The starting design was an 86-residue helical minibinder that laid its second and third helices against a STAS domain-containing protein from Streptomyces.

Target sequence: MTLQLPDGFRLKTVPTEAGDLCVRVIGDLDWDTADELTKVARGHLESGTPSRALRLDFTDLATCDSTGLAALLMIHRCAVATGRRLYLDHMPDRLVRLLELTGTLAHLTGAEEGAGRGTEER

Starting binder: GLREAIEELKAIFRAAKKQASPELREFLEDMERRLERLEEKLDEIEGDEEREEKARIFLEAAAIIAIRSISNPELRERAREVLERL

Here is the predicted structure of the unmutated complex.
């Protein structure tokens, strides 16, 4: 094992029914770890896989800082660009408050689906 | 490029935090500090394709956060312009 992973951080990936991918994010999502999540998420979203969605499971998320939020925003942009849905499952209260505080909750969770699709018909 | 985006986003966050709630202000100060760190390392980042991409990802996210968290419409428009150039 030659990879240097941040202490306690892991990603567990599980294909789900209908070809979705579920990624459980375990530990701290920050500058040292966000890149790993982004790589896994983009790999799935940009692949030829017939999956329709990416689900990020935050059941075991410890912390998320500004760079963690940056990763979520970029993953969302990738999902939109590839025509795929992004789901943020089991968000702890602290993550929900961060997204509310920054005005990104509706954007990331698709509550703005009619307004949040890529380029409008113009 | 990257330097112009960093400088503009720092100015946007610095202006916005003055009117922000205490909790949002703390977050915006953290964003500002990260932008300062990025600026300090810019010579190491430019010319390194992987480091430039990571920096650009953060700057795009910072612009989106500015657009969504800041109430001042002039500051939001400036953030939209940054995002368009990235």
């Amino acid at each position: 094992m030659t990879l240097q992973l941040p202490d306690g951080f892991r990603l567990k990936t599980v294909p789900t029914e209908a070809g979705d991918l579920c990624v459980r994010v375990i530990g701290d999502l920050d500058w040292d770890t966000a890149d790993e999540l982004t790589k896994v998420a983009r790999g799935h979203l940009e692949s030829g896989t017939p999956s329709r969605a990416l689900r990020l499971d935050f059941t075991d998320l410890a912390t998320c800082d500004s760079t963690g939020l940056a990763a979520l925003l970029m993953i969302h942009r990738c999902a939109v660009a590839t025509g795929r849905r992004l789901y943020l499952d089991h968000m702890p209260d602290r993550l929900v408050r961060l997204l509310e505080l920054t005005g990104t909750l509706a954007h990331l969770t698709g509550a703005e689906e009619g307004a949040g699709r890529g380029t409008e018909e113009r | 490029g990257l330097r112009e985006a960093i400088e503009e986003l720092k100015a946007i966050f610095r202006a916005a935090k003055k009117q922000a709630s205490p909790e949002l202000r703390e977050f915006l100060e953290d964003m500002e500090r990260r932008l300062e760190r990025l600026e300090e390392k810019l010579d190491e980042i430019e010319g390194d394709e992987e480091r430039e991409e990571k920096a650009r990802i953060f700057l795009e996210a910072a612009a989106i956060i500015a657009i969504r968290s800041i109430s001042n419409p002039e500051l939001r428009e400036r953030a939209r312009e940054v995002l368009e150039r990235l």

Helix 3 set I57, F58, A61, I64 and I65 against the largely nonpolar surface around target A70, L73 and M74, while binder E53, E60 and R68 formed salt bridges with target R42, R77 and E112, respectively. From helix 2, F27 rested on target S66, L98 and T102, and R34 paired with target D65. All structures and outcomes here were computed from predicted interfaces, not measured.

The first round made the replacements L24I/I57V/I65F/S69V, and predicted binding was severely impaired. Binder I65 had reached target L69, L73 and T102, whereas phenylalanine kept only T102, and V69 lost the serine's contact with that threonine. The whole binder shifted, perhaps to accommodate the ring. The starting design remained the template, the best design so far.

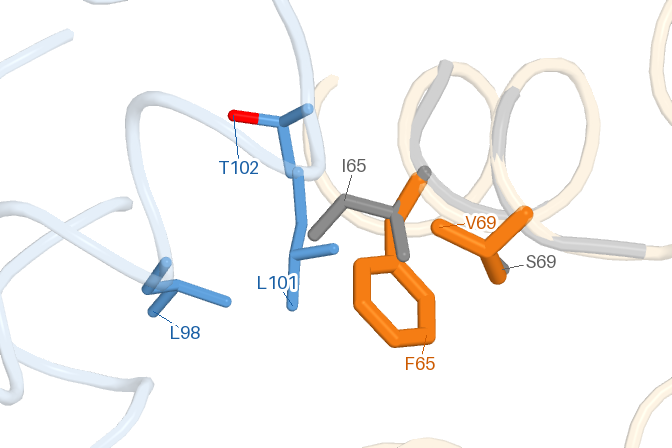
I65F and S69V near target L98, L101 and T102, with the old binder laid onto the new pose (old side chains gray, new ones orange, target residues blue). In every panel, a dashed line is a polar contact in that particular model; a bond that most other predictions lack is treated as absent in the text.

In the A61S/I64F variant, the modelled association was stronger than in the template. Serine kept the alanine's packing on target A70 and L73 and added hydrogen bonds to R77 and the A70 backbone, as a small hydroxyl can in a confined space. Binder F64 stayed on target L73 and exchanged R77 for H107. Either replacement could have supplied the gain, and both were carried forward.

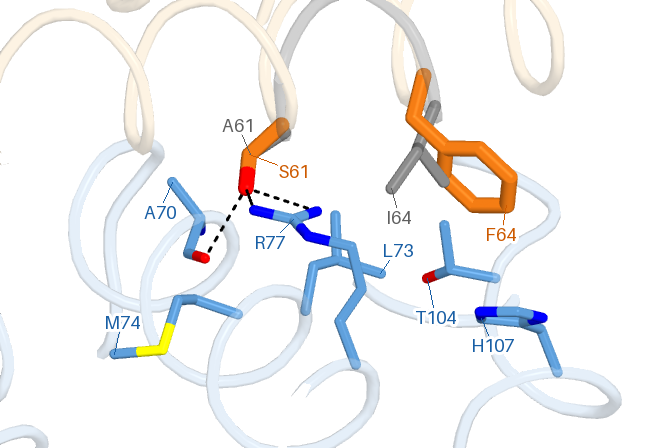
A61S and I64F among target A70, L73, R77 and H107.

With E23L/L24F/D30N/S69N, the binder was predicted to hold far more loosely. No reliable pose emerged, leaving only the old contacts to reason from. Binder E23 had formed a salt bridge with target R97, which leucine cannot make, and D30 had hydrogen-bonded to target S66.

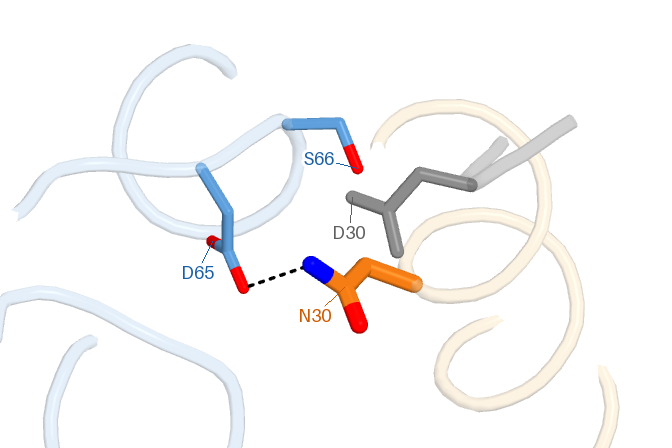
D30N beside target D65 and S66.

Under F27Y/E60L, the computed interaction was disfavoured. Tyrosine met the same target residues as phenylalanine, but leucine gave up the salt bridge to target R77, and neighbouring binder S61 lost its hold on target L73 and R77. That local loosening may explain the drop, though a cost from the tyrosine cannot be excluded.

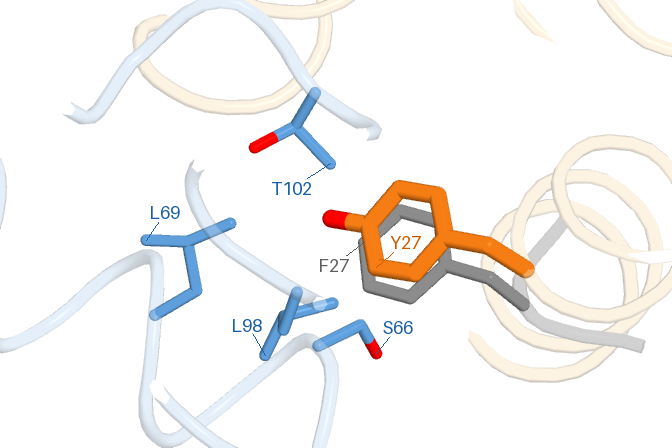
F27Y against target S66, L69, L98 and T102.

Predicted binding of E23Y/K54L/E60V/R68K was badly impaired. Binder E23, E60 and R68 had paired with target R97, R77 and E112. In the variant those bridges were gone and the binder docked differently, with position 54 moving from target W31 and D35 to R94, R97 and L98. The charge pairs may together have helped set the orientation.

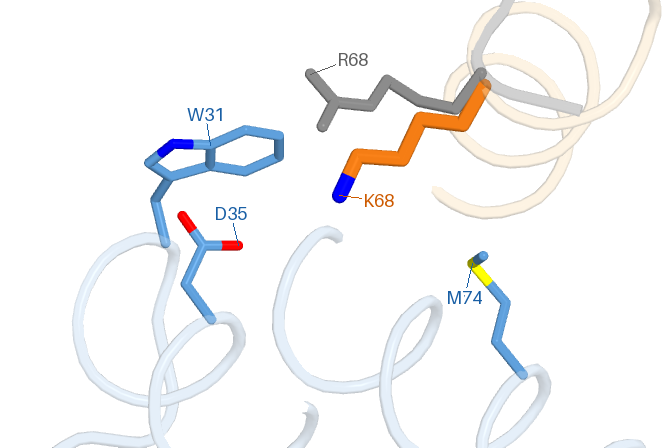
R68K with target W31, D35 and M74, the old binder laid onto the new pose.

In E23R/F27I/E60D/R68I, the computed association was far weaker than in the template, and the binder could not be placed with confidence. In the old pose, R23 would have faced another positive charge at target R97, while I68 could not have paired with target E112. Both are plausible liabilities.

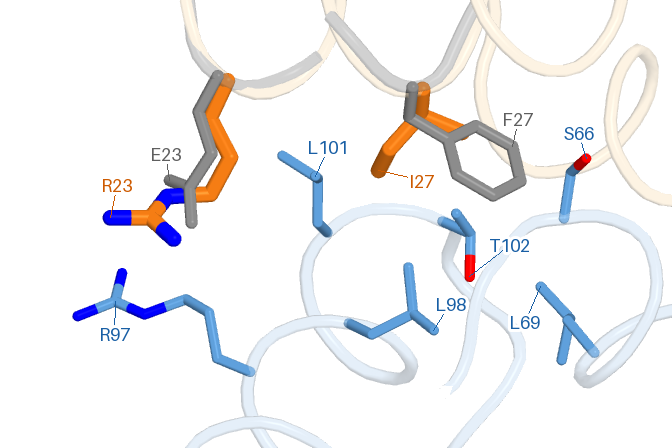
F27I and E23R near target R97, L98 and L101, with the variant laid onto the template's pose.

As for D30H/L38W/K54M/S69H, it was expected to bind much more loosely, and no dependable complex was found. Binder K54 had lain against target W31 and D35, and methionine removed its charge. The other replacements put larger rings near target S66, W31 and T102, so crowding may have contributed.

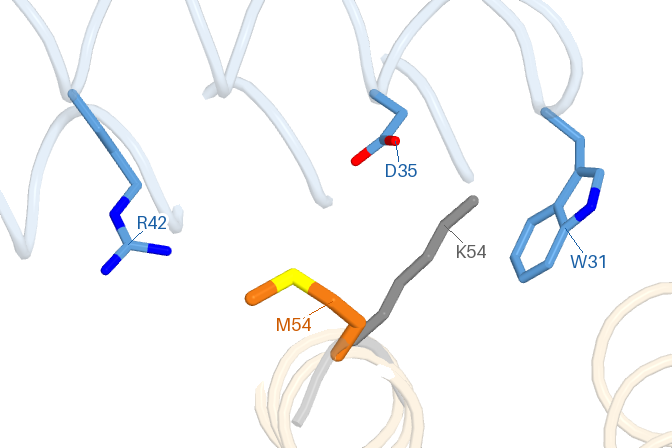
K54M near target W31, D35 and R42, overlaid on the template's pose.

Under F27V/R34H/I57D/E84N, the modelled interaction was favoured. Binder D57 kept the isoleucine's contact with target M74, added a salt bridge to target R42 and hydrogen-bonded through its backbone to target R77. An acid suits that basic neighbourhood and is a plausible source of the gain, although it was not tested alone. Binder V27 retained only target L98, H34 traded the bridge to target D65 for packing on W31, and position 84 made no steady contact before or after. All four replacements entered the template.

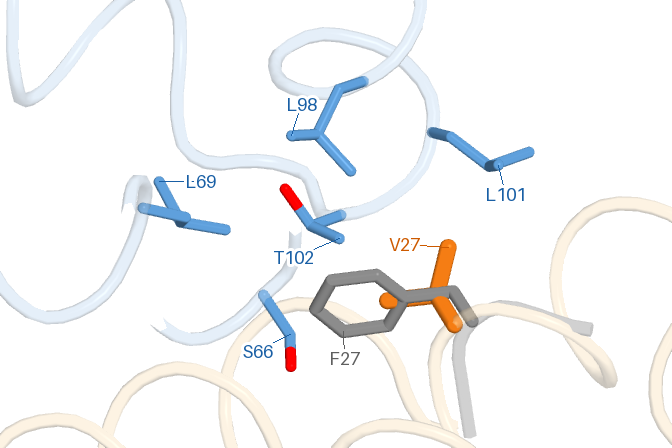
F27V beside target S66, L69, L98 and T102.

For H34Y/E60D/S61Q/R68K, predicted binding was greatly impaired. Binder Y34 and D60 preserved their predecessors' contacts. Q61, however, lost the serine's hydrogen bonds to target A70 and R77, and K68 lost both the bond to the target G103 backbone and the bridge to E112. Positive charge alone apparently did not reproduce the reach of arginine's guanidinium group.

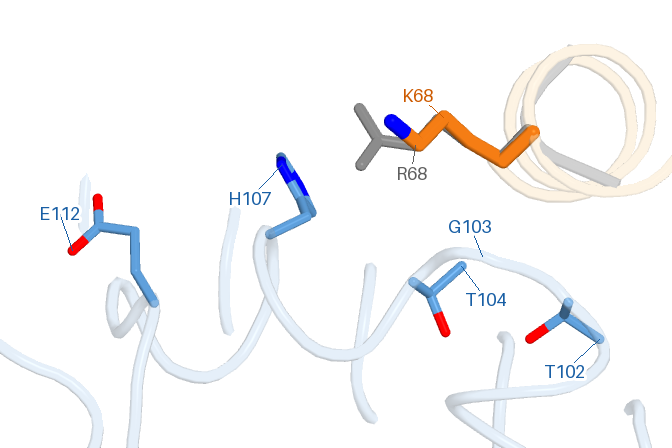
R68K beside target G103, T104 and E112.

In L24E/F64K, the modelled association was much weaker than the template's, with no trustworthy pose. Binder F64 had covered target L73, T104 and H107, while L24 only grazed target L101. Placing charges beside those target leucines probably carried a cost in shed water.

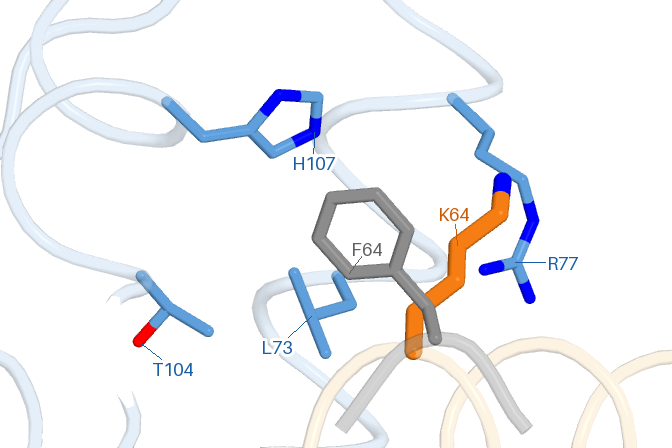
F64K near target L73, R77, T104 and H107, overlaid on the template's pose.

With L38F/S61F/F64Y/R68N, the binder was predicted to attach far more loosely. Binder F61 spread across target S66, L69, A70 and L73 but forfeited the serine's hydrogen bonds. Further along the helix, Y64 and N68 hardly reached the target and I65 left target L73, as though the ring at 61 had propped the helix away. Closer packing of binder F38 on target W31 did not compensate.

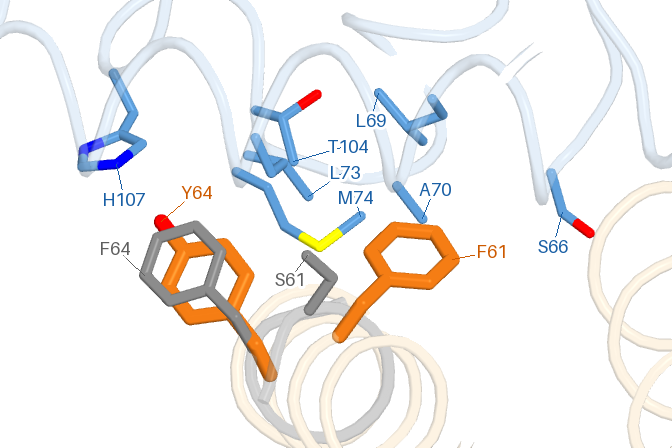
S61F and F64Y among target A70, L73, T104 and H107.

Under L24F/F58W/E60P/R68A, the computed interaction was strongly disfavoured, and the docking was unresolved. The replacements removed the partners of target R77 and E112 and enlarged the ring facing target A70. Proline, which lacks a backbone amide hydrogen, may also have distorted helix 3.

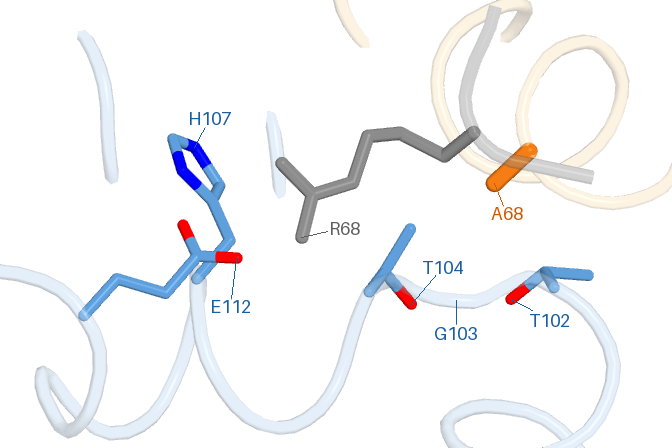
R68A near target G103, T104 and E112, overlaid on the template's pose.

Predicted binding of V27K/R68V was impaired. Binder K27 still lay on target L98 and also reached L101. V68 kept a contact with target G103 but lost the hydrogen bond there, the packing on T104 and the bridge to E112, making it the likelier cause.

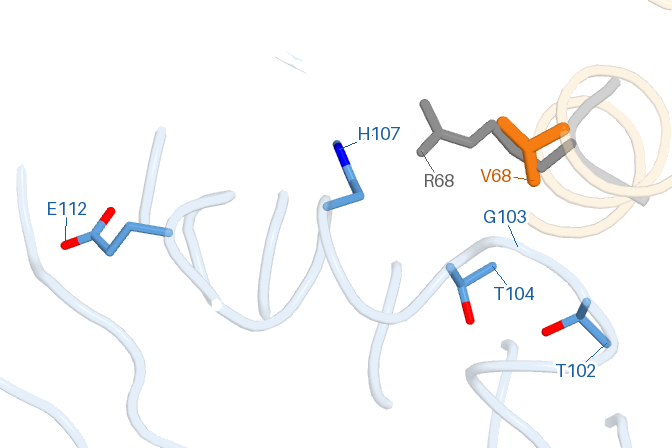
R68V beside target G103, T104 and E112.

In D57E/E60Y/S61L/R68H, the modelled association was far weaker than in the template. All four new side chains touched the target, but the salt bridges to its R42, R77 and E112 disappeared, as did the hydrogen bonds from these positions. Even E57, which conserved the charge, missed target R42. Packing seemed a poor substitute for so much polar bonding.

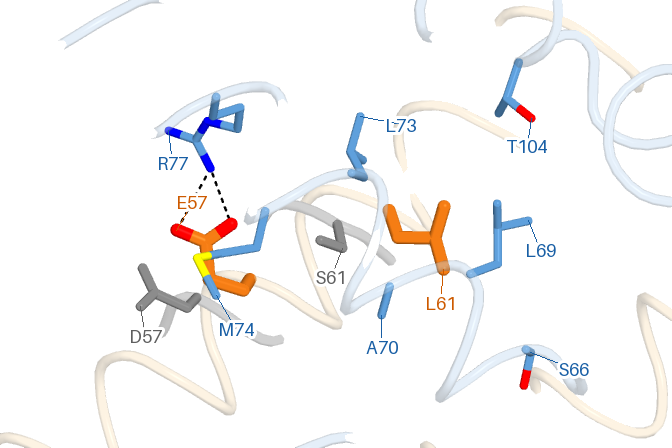
S61L and D57E among target A70, L73, M74 and R77.

As for H34N/L38A, it was expected to bind about as well as the template, which was kept. Binder N34 stayed on target W31 and hydrogen-bonded to S66 and T67, where histidine had packed on W31 and T67, apparently an even exchange. Binder position 38 only brushed target W31 with either side chain.

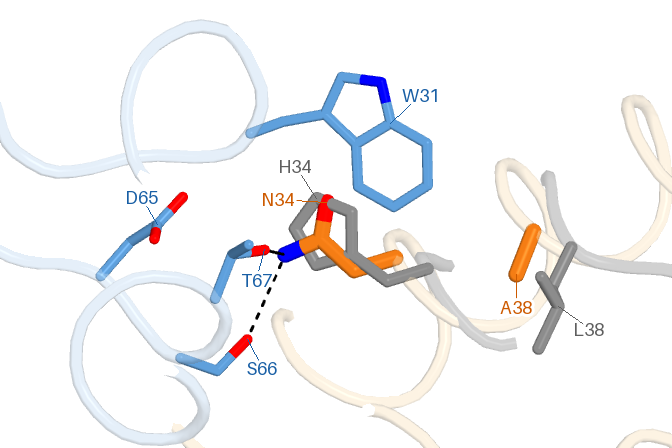
H34N and L38A beside target W31, D65, S66 and T67.

Under V27T/S69N, the computed interaction was heavily disfavoured. Threonine put a hydroxyl in place of a valine methyl and only skimmed target L98, suggesting a loss of nonpolar packing. Yet binder N69 kept the contact with target T102 and added a hydrogen bond to its backbone, so the contacts do not readily explain so large a drop.

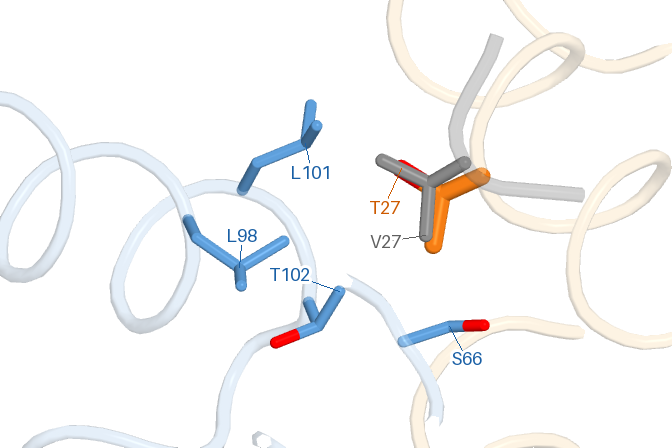
V27T near target S66, L98, L101 and T102.

For K10I/H34K/D57N/E60L, predicted binding was essentially unchanged, and the template stood. Binder N57 and L60 lost the bridges to target R42 and R77, though both still touched R77. Binder K34 gained a bridge to target D65, which may have offset those losses. Position 10 had no steady contact in either form.

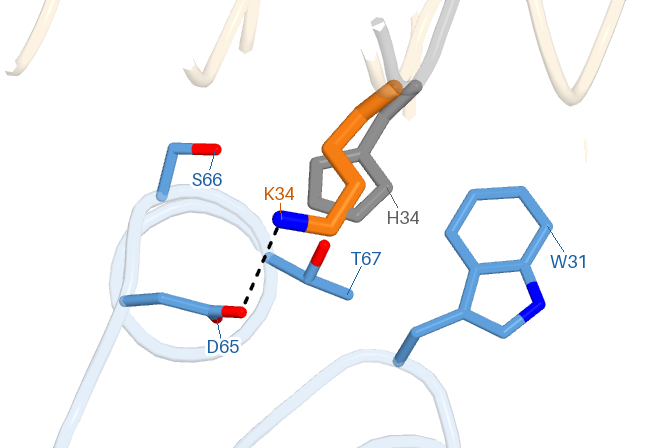
H34K beside target W31, D65, S66 and T67.

The best design overall was therefore F27V/R34H/I57D/A61S/I64F/E84N, predicted to bind far better than the start and with a confidently modelled interface.

Final binder: GLREAIEELKAIFRAAKKQASPELREVLEDMERHLERLEEKLDEIEGDEEREEKARDFLESAAFIAIRSISNPELRERAREVLNRL

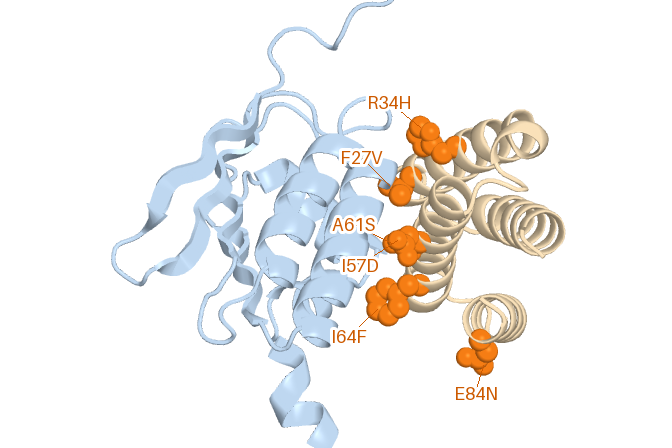
The final complex, with the target pale blue, the binder pale orange and side chains that differ from the start as orange spheres.

Against this target, the predictions favoured a binder whose third helix combined nonpolar packing with well-placed polar groups. F58, F64 and I65 covered the target surface around A70 and L73, a small S61 bonded to target A70 and R77, and R68 tied down the target's G103 loop and E112. Acids at binder 57 and 60 suited target R42 and R77, although a variant carrying K34 managed without both. On helix 2, the predictions favoured a nonpolar residue at 27 against target L98, with valine sufficient, alongside E23 facing target R97 and D30 bonded to target S66. Binder position 34 accommodated several polar side chains.

The changes to avoid were bulk at binder 61, loss of R68, larger residues in place of S69, and charges at 24 and 64 together. Every variant carrying one of these was predicted to bind less well, but since no replacement was tested alone, the contribution of each remains an inference.